Fitting a minibinder to a halobacterial Nudix protein

A proline, set in a helix beside a highly charged strand, marked the site studied here on a Nudix hydrolase domain-containing protein from Halobacteria. All structures and outcomes were computed, and none was tested by experiment.

The target sequence, possibly one domain of the protein: MTDNDLAERSRERVADWLAALRERYDGFERVEKRWELAPDAYERDRERIAAGANGGGGIWVTNDDGEVLLVRNEGDEGWADPGGKREAGESFEAAARREVREETAVRATITGLREAHVLELVDETDPRRPSLASLIAIFDGEYAGGDPRPREGEIAAAEWVVSPPEAVLYPEVADRPYPASE

The starting minibinder, 64 residues long: MYTVEVTIVDVDDDRNELRVRYRITTGAGGEEDYSKYFPITPDFDFDAVAARAERLAELIARLQ

The two are predicted to dock like this:
């Protein structure tokens, strides 16, 4: 399969996923982002996409006190919702639940789709390489058990918060609802 | 220093979404675009989306 063939298939796959999500969920937001990747990161994503492991998912988890579950990854200064990469054959919902549990030990029940992030993945050193398309699904979810415990070696902290942290990994983290501070 | 200009534009009717474009301008004159699409539901509140867009623009400017 050529790089151009893979890029075209990735765009078609993302379009199909968005269509399917629109059939299952109402009212979710869509965000378009361009990620300029170092060549090693681009190649890793290309290989994942070729293997059918495109995309990722996370959950905006709230509890009965109106707190939000956030993580800070090892090496990052900003906080984000827990989540990670989708595996081949895995639904976005399954990936999101699995990643939240792996990263934080928390279980969550998905209650809806909040956002779909449509990504254009670009090799920052060679703009003639085709861009690849990916999708990250951010769900809403309710706390269903477990005490937050960061995954050793990957997550530096996992905490319930009442309001947006000062440092966030991406803007949407500060833009989403924090019910305890309403 | 960064500035962020917000422009609200209509989006593809097939998707029934409102596009909000955030144009990020650096002090060196570089420009980048960030787009967010809000679903146009029956209870859509244009003023609320516009106010939220302005708050997000302030956050983007601080994060740069």
């Amino acid at each position: 399969m050529t790089d151009n063939d893979l890029a075209e298939r990735s765009r078609e796959r993302v379009a199909d996923w968005l269509a399917a999500l629109r059939e299952r969920y109402d009212g979710f937001e869509r965000v378009e982002k361009r990620w300029e990747l170092a060549p090693d990161a681009y190649e890793r994503d290309r290989e994942r996409i070729a293997a059918g492991a495109n995309g990722g998912g996370g959950i905006w988890v709230t509890n009965d006190d109106g707190e939000v579950l956030l993580v800070r990854n090892e090496g990052d200064e900003g906080w984000a919702d827990p989540g990670g990469k989708r595996e081949a054959g895995e639904s976005f919902e399954a990936a999101a639940r699995r990643e939240v549990r792996e990263e934080t030990a928390v279980r969550a029940t998905i209650t809806g789709l909040r956002e779909a992030h449509v990504l254009e993945l670009v090799d920052e050193t060679d703009p003639r390489r085709p861009s690849l398309a990916s999708l990250i699904a951010i769900f809403d979810g309710e706390y269903a058990g477990g005490d937050p415990r960061p995954r050793e070696g990957e997550i530096a902290a996992a905490e319930w918060v009442v309001s947006p942290p000062e440092a966030v990994l991406y803007p949407e983290v500060a833009d989403r609802p924090y019910p305890a501070s309403e | 220093m960064y500035t962020v200009e917000v422009t609200i534009v209509d989006v593809d009717d097939d998707r029934n979404e409102l596009r909000v474009r955030y144009r990020i301008t650096t002090g060196a004159g570089g420009e980048e675009d960030y787009s967010k699409y809000f679903p146009i539901t029956p209870d859509f509140d244009f003023d609320a989306v516009a106010a939220r867009a302005e708050r997000l623009a302030e956050l983007i400017a601080r994060l740069q």

The binder's third strand paired with the target's strand through backbone hydrogen bonds to target Arg30 and Glu32. Its helix laid Leu56, Leu59, Ile60 and Leu63 against the target's proline, Pro171. Each trial edited the running best, initially this design, and was compared with it.

Trial 1 changed lysine 36 to alanine and leucine 59 to phenylalanine, and ranked far worse. Binder Lys36 had formed salt bridges with target Glu29 and Asp175, while Leu59 had rested on target Pro171 and Ala174. The variant could not be placed reliably. Lost charge or added bulk could have been responsible.

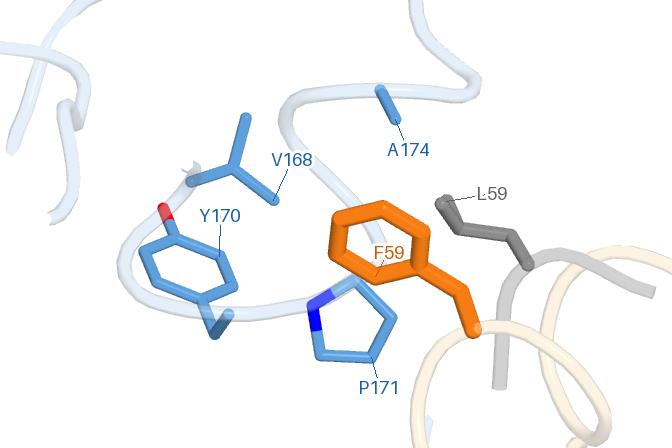
Leucine 59 to phenylalanine near target Val168, Tyr170, Pro171 and Ala174, with the old side chain gray, the new one orange and the target blue. The close-ups each come from a single predicted structure, whose polar contacts are dashed; the discussion ignores those that don't recur across predictions.

Trial 2 changed aspartate 13 to glutamate and was predicted to weaken binding. This loop residue had made no lasting target contact, yet lengthening it left the binder's placement uncertain. The contacts did not explain why.

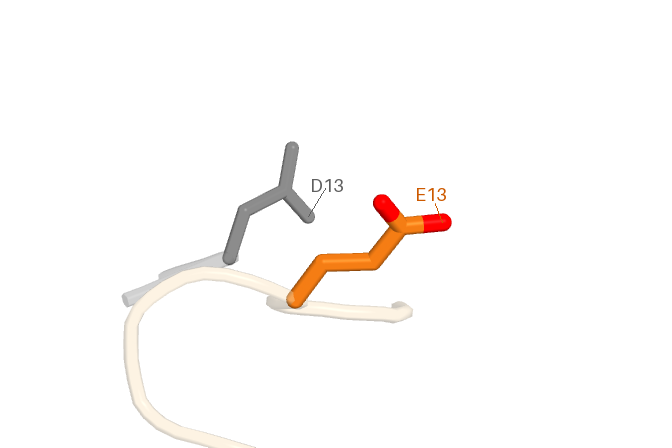
Aspartate 13 to glutamate, with no target residue nearby.

In trial 3, arginine 15 to tyrosine, alanine 51 to glutamate and leucine 63 to valine together ranked worse. Binder Arg15 had made a backbone hydrogen bond with target Arg22, Leu63 had touched target Val168 and Pro171, and Ala51 had had no steady partner. No dependable complex emerged. The shorter valine may have fallen short of the nonpolar patch, but its effect was not isolated.

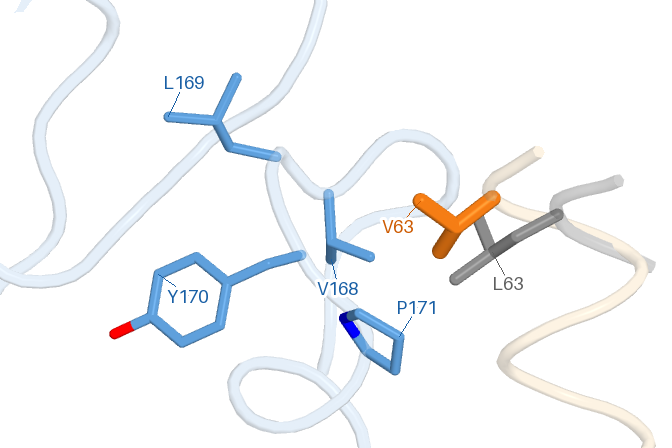
Leucine 63 to valine beside target Val168, Leu169, Tyr170 and Pro171.

Trial 4 changed arginine 15 to serine and serine 35 to glycine, and the modelled interface improved. Binder Arg15 had held a positive charge near target Arg22 and Arg30. Neutral serine only grazed them, plausibly easing repulsion. Binder Gly35 kept the backbone pairing with target Glu32, which gained a salt bridge from binder Arg21, although binder Lys36 lost its bridge to target Asp175. Both edits were carried forward.

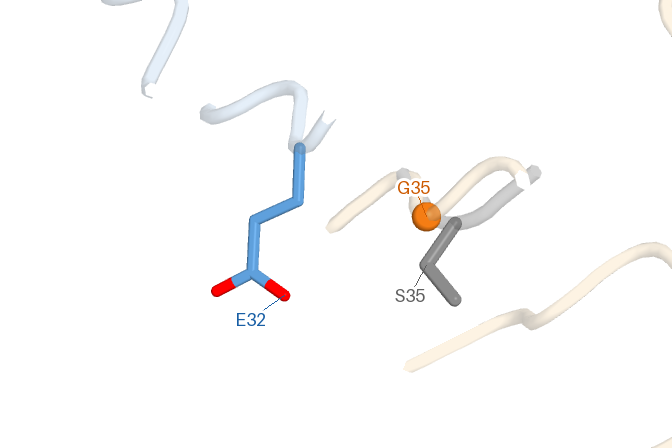
Serine 35 to glycine opposite target Glu32.

Trial 5 combined arginine 21 to threonine, tyrosine 37 to glutamate and proline 39 to isoleucine, and was predicted to weaken binding greatly. Binder Arg21 had bridged to target Glu32, Tyr37 had lain across target Arg30 and Glu32, and Pro39 had covered target Gly27 through Glu29. The variant found no convincing position. Removing a positive charge while adding a negative one near target Glu32 was probably unfavorable.

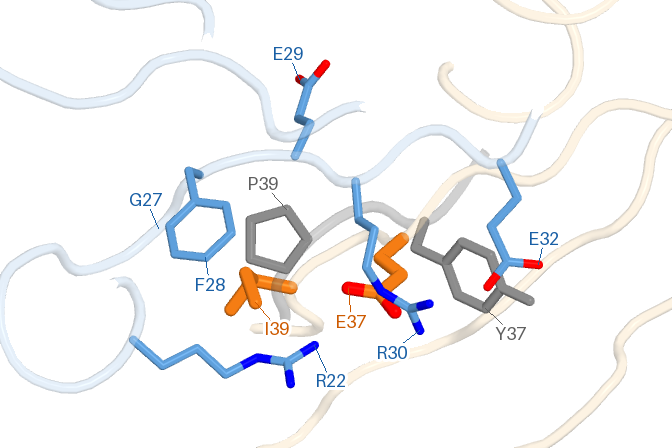
Tyrosine 37 to glutamate and proline 39 to isoleucine, overlaid on the earlier pose near target Gly27 through Arg30 and Glu32.

With aspartate 33 to serine, glycine 35 to glutamate and leucine 63 to asparagine in trial 6, the modelled interface deteriorated sharply. Binder position 33 lost a glancing contact with target Glu32, and position 35 lost its backbone pairing there. Polar Asn63 merely brushed target Glu166, whereas leucine had covered target Val168, Tyr170 and Pro171. Both strand and helix thus appeared to lose their footing.

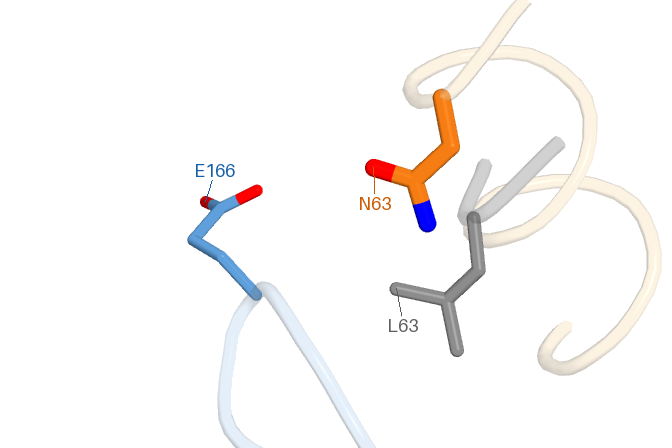
Leucine 63 to asparagine near target Glu166, with the old binder overlaid on the new pose.

Trial 7, glutamate 17 to tyrosine with arginine 52 to histidine, ranked far worse. Glu17, on the binder's second strand, had bridged to target Arg22 and Arg30, and Arg52, on its helix, to target Glu29 and Asp175. Neither replacement is usually charged, which may explain why no reliable arrangement was found.

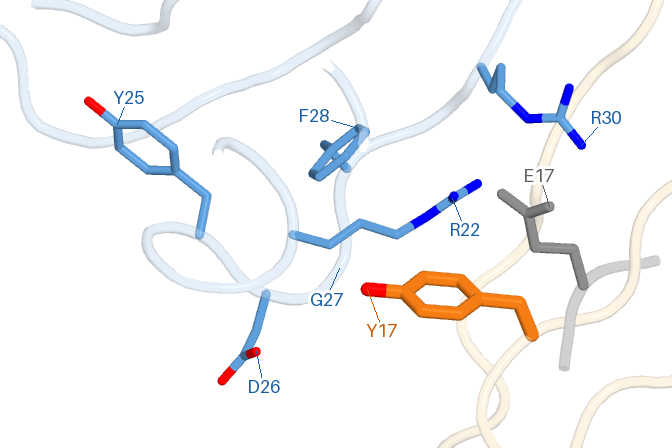
Glutamate 17 to tyrosine, overlaid on the earlier pose near target Arg22, Phe28 and Arg30.

Trial 8 changed the binder's glutamate 32 to asparagine and was predicted to strengthen binding. The glutamate had lacked a steady partner, whereas asparagine hydrogen-bonded to the backbone of target Arg34. Its amide, able to donate as well as accept hydrogen bonds, apparently extended the third strand's attachment. The edit was kept.

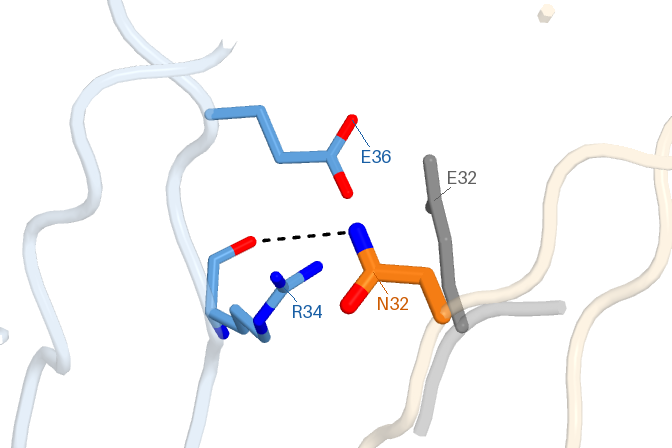
Binder glutamate 32 to asparagine beside target Arg34 and Glu36.

Trial 9 changed alanine 51 to glutamate and alanine 61 to leucine, and ranked far worse. Neither helix position engaged the target before or after. Elsewhere, binder Arg21 lost its salt bridge, Asn32 its hydrogen bond, and Tyr34 its packing against target Glu172. How the edits produced these losses was unclear.

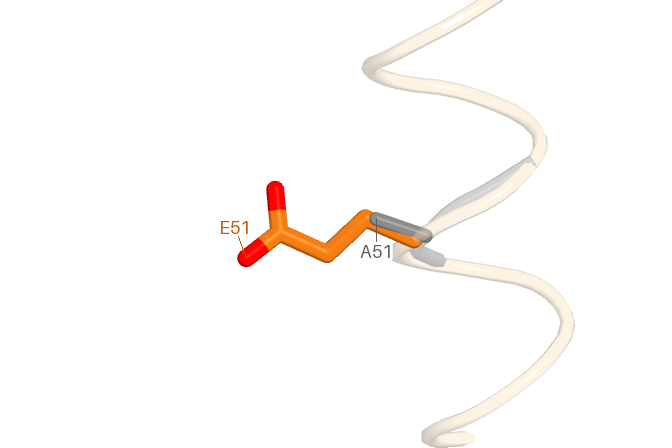
Alanine 51 to glutamate, with no target residue nearby.

Trial 10 introduced glutamate 17 to alanine, arginine 19 to histidine and alanine 50 to valine, and the modelled interface deteriorated greatly. Binder Ala17 gave up the bridges to target Arg22 and Arg30, although binder Asp12 picked up the latter. Binder Arg21 also lost target Glu32. Positions 19 and 50 had no stable contacts in either form, so the cause remained unresolved.

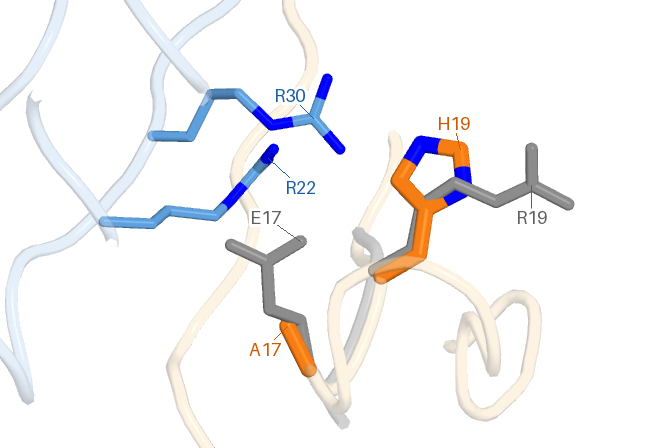
Glutamate 17 to alanine and arginine 19 to histidine near target Arg22 and Arg30.

In trial 11, asparagine 32 to leucine, glycine 35 to serine and alanine 50 to valine were predicted to weaken binding severely. Binder Asn32 and Gly35 had bonded to the backbone of target Arg34 and Glu32, and the variant had no trustworthy placement. Leucine's side chain cannot hydrogen-bond, making it a suspect, while serine 35 had supported pairing in the starting design.

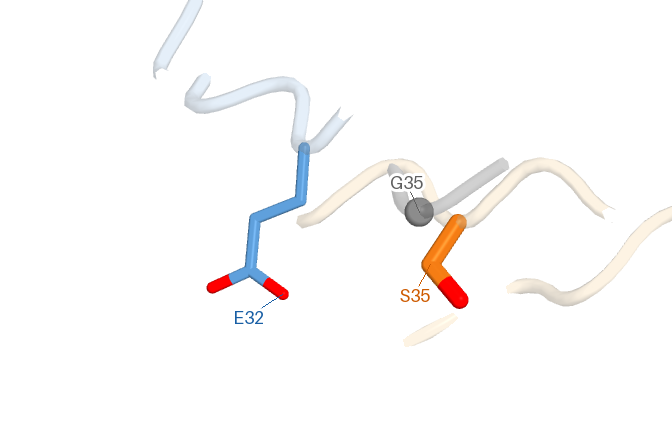
Glycine 35 to serine opposite target Glu32.

Trial 12 changed lysine 36 to leucine, tyrosine 37 to histidine and leucine 63 to tryptophan, and ranked far worse. The edits removed the charge facing target Glu29, shrank the ring over target Arg30 and Glu32, and added bulk beside target Pro171. Any of these could have accounted for the binder's uncertain position.

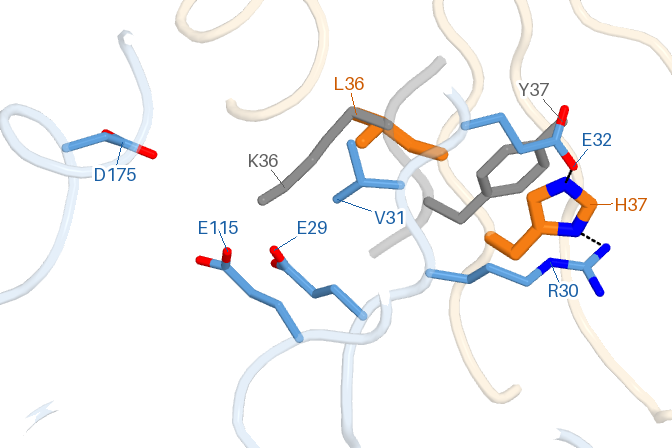
Tyrosine 37 to histidine and lysine 36 to leucine near target Glu29 through Glu32 and Asp175.

Trial 13 combined glutamate 17 to alanine, glycine 30 to arginine and alanine 51 to glutamate, and ranked better. Where glycine had lacked a partner, the binder's new Arg30 formed a salt bridge with target Glu36. Binder Asp12 again bridged to the target's Arg30 as position 17 let go, and Glu51 made no steady contact. The added arginine was a plausible source of the gain, since both other edits had appeared in losing variants, but it was never tested alone. All three entered the running best.

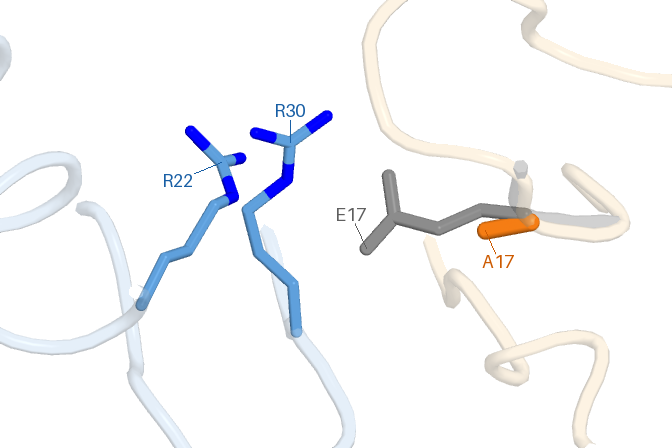
Glutamate 17 to alanine near target Arg22 and Arg30.

After the binder edits arginine 21 to asparagine, glycine 27 to proline and arginine 30 to lysine in trial 14, the modelled interface deteriorated sharply. Lysine preserved the bridge to target Glu36, and the other two positions had no steady target contact in either design. The contacts offered no explanation, though proline may have strained the binder's loop.

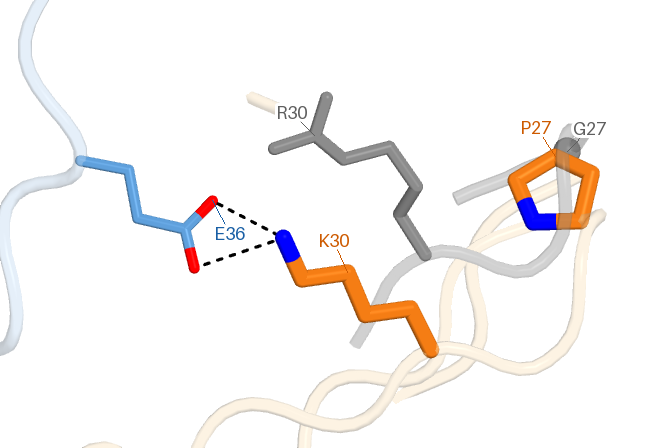
Binder arginine 30 to lysine and glycine 27 to proline, with target Glu36.

Trial 15 changed glutamate 31 to arginine and leucine 63 to serine, and was predicted to weaken binding. Binder position 31 only skimmed target Arg34 and Glu36 with either charge. Ser63 still met target Tyr170 and Pro171 but no longer Val168, and binder Lys36 slipped off target Val31. Reduced nonpolar packing was a likely cost.

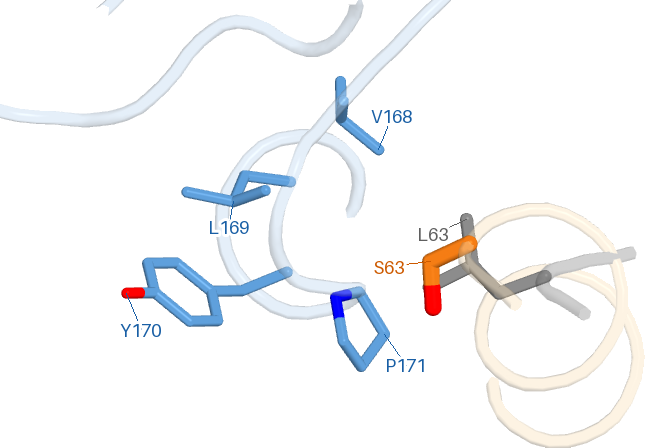
Leucine 63 to serine beside target Val168, Leu169, Tyr170 and Pro171.

Trial 16 changed threonine 26 to serine, alanine 61 to leucine and arginine 62 to alanine, and ranked better. None of these positions, on the binder's second strand and helix, held a target contact before or after, so the gain went unexplained. All three edits were kept.

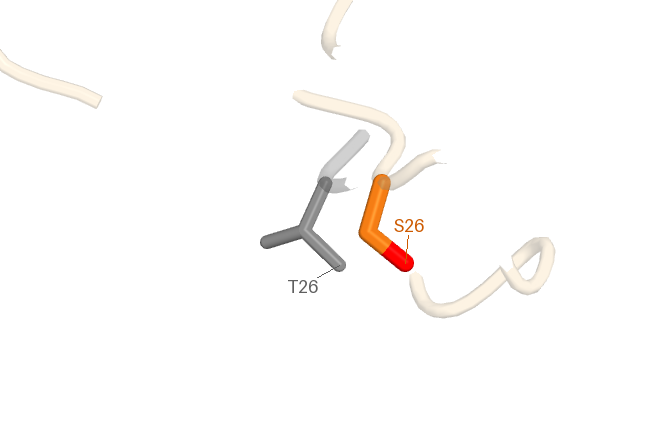
Threonine 26 to serine, with no target residue nearby.

The design from trial 16 was the overall best, ranking far better than the start with a confidently predicted interface. Its sequence: MYTVEVTIVDVDDDSNALRVRYRITSGAGRENDYGKYFPITPDFDFDAVAERAERLAELILALQ

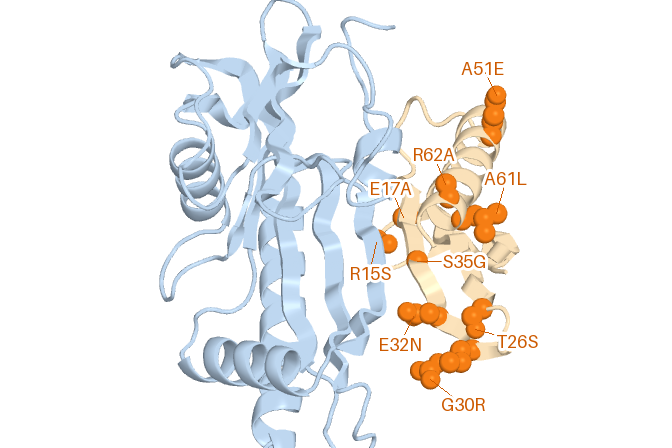
The final complex, with the target pale blue, the binder pale orange and side chains that differ from the start as orange spheres.

The predictions favored a binder strand paired with the target's Arg30 and Glu32 through Tyr37 and Gly35. Alongside them, binder Tyr34 covered target Val31 and Lys33, Pro39 covered target Gly27 through Glu29, and Asn32 offered an amide to the backbone of target Arg34, the only gain isolated by a single edit. Complementary charges surrounded this strand: binder Lys36 and Arg52 faced target Glu29 and Asp175, binder Arg30 faced target Glu36, and binder Asp12 faced target Arg30. Around target Pro171, the favored side chains were the binder's aliphatic Leu59, Ile60 and Leu63.

The predictions disfavored variants that removed positive charge at binder positions 36 or 52, put glutamate at 35 or 37, or replaced Leu59 or Leu63, and they suggested keeping positive charge away from target Arg22 and Arg30. These cautions came from combined edits, and context mattered: binder Glu51 and Leu61 ranked far worse when introduced together, yet both belonged to the best design.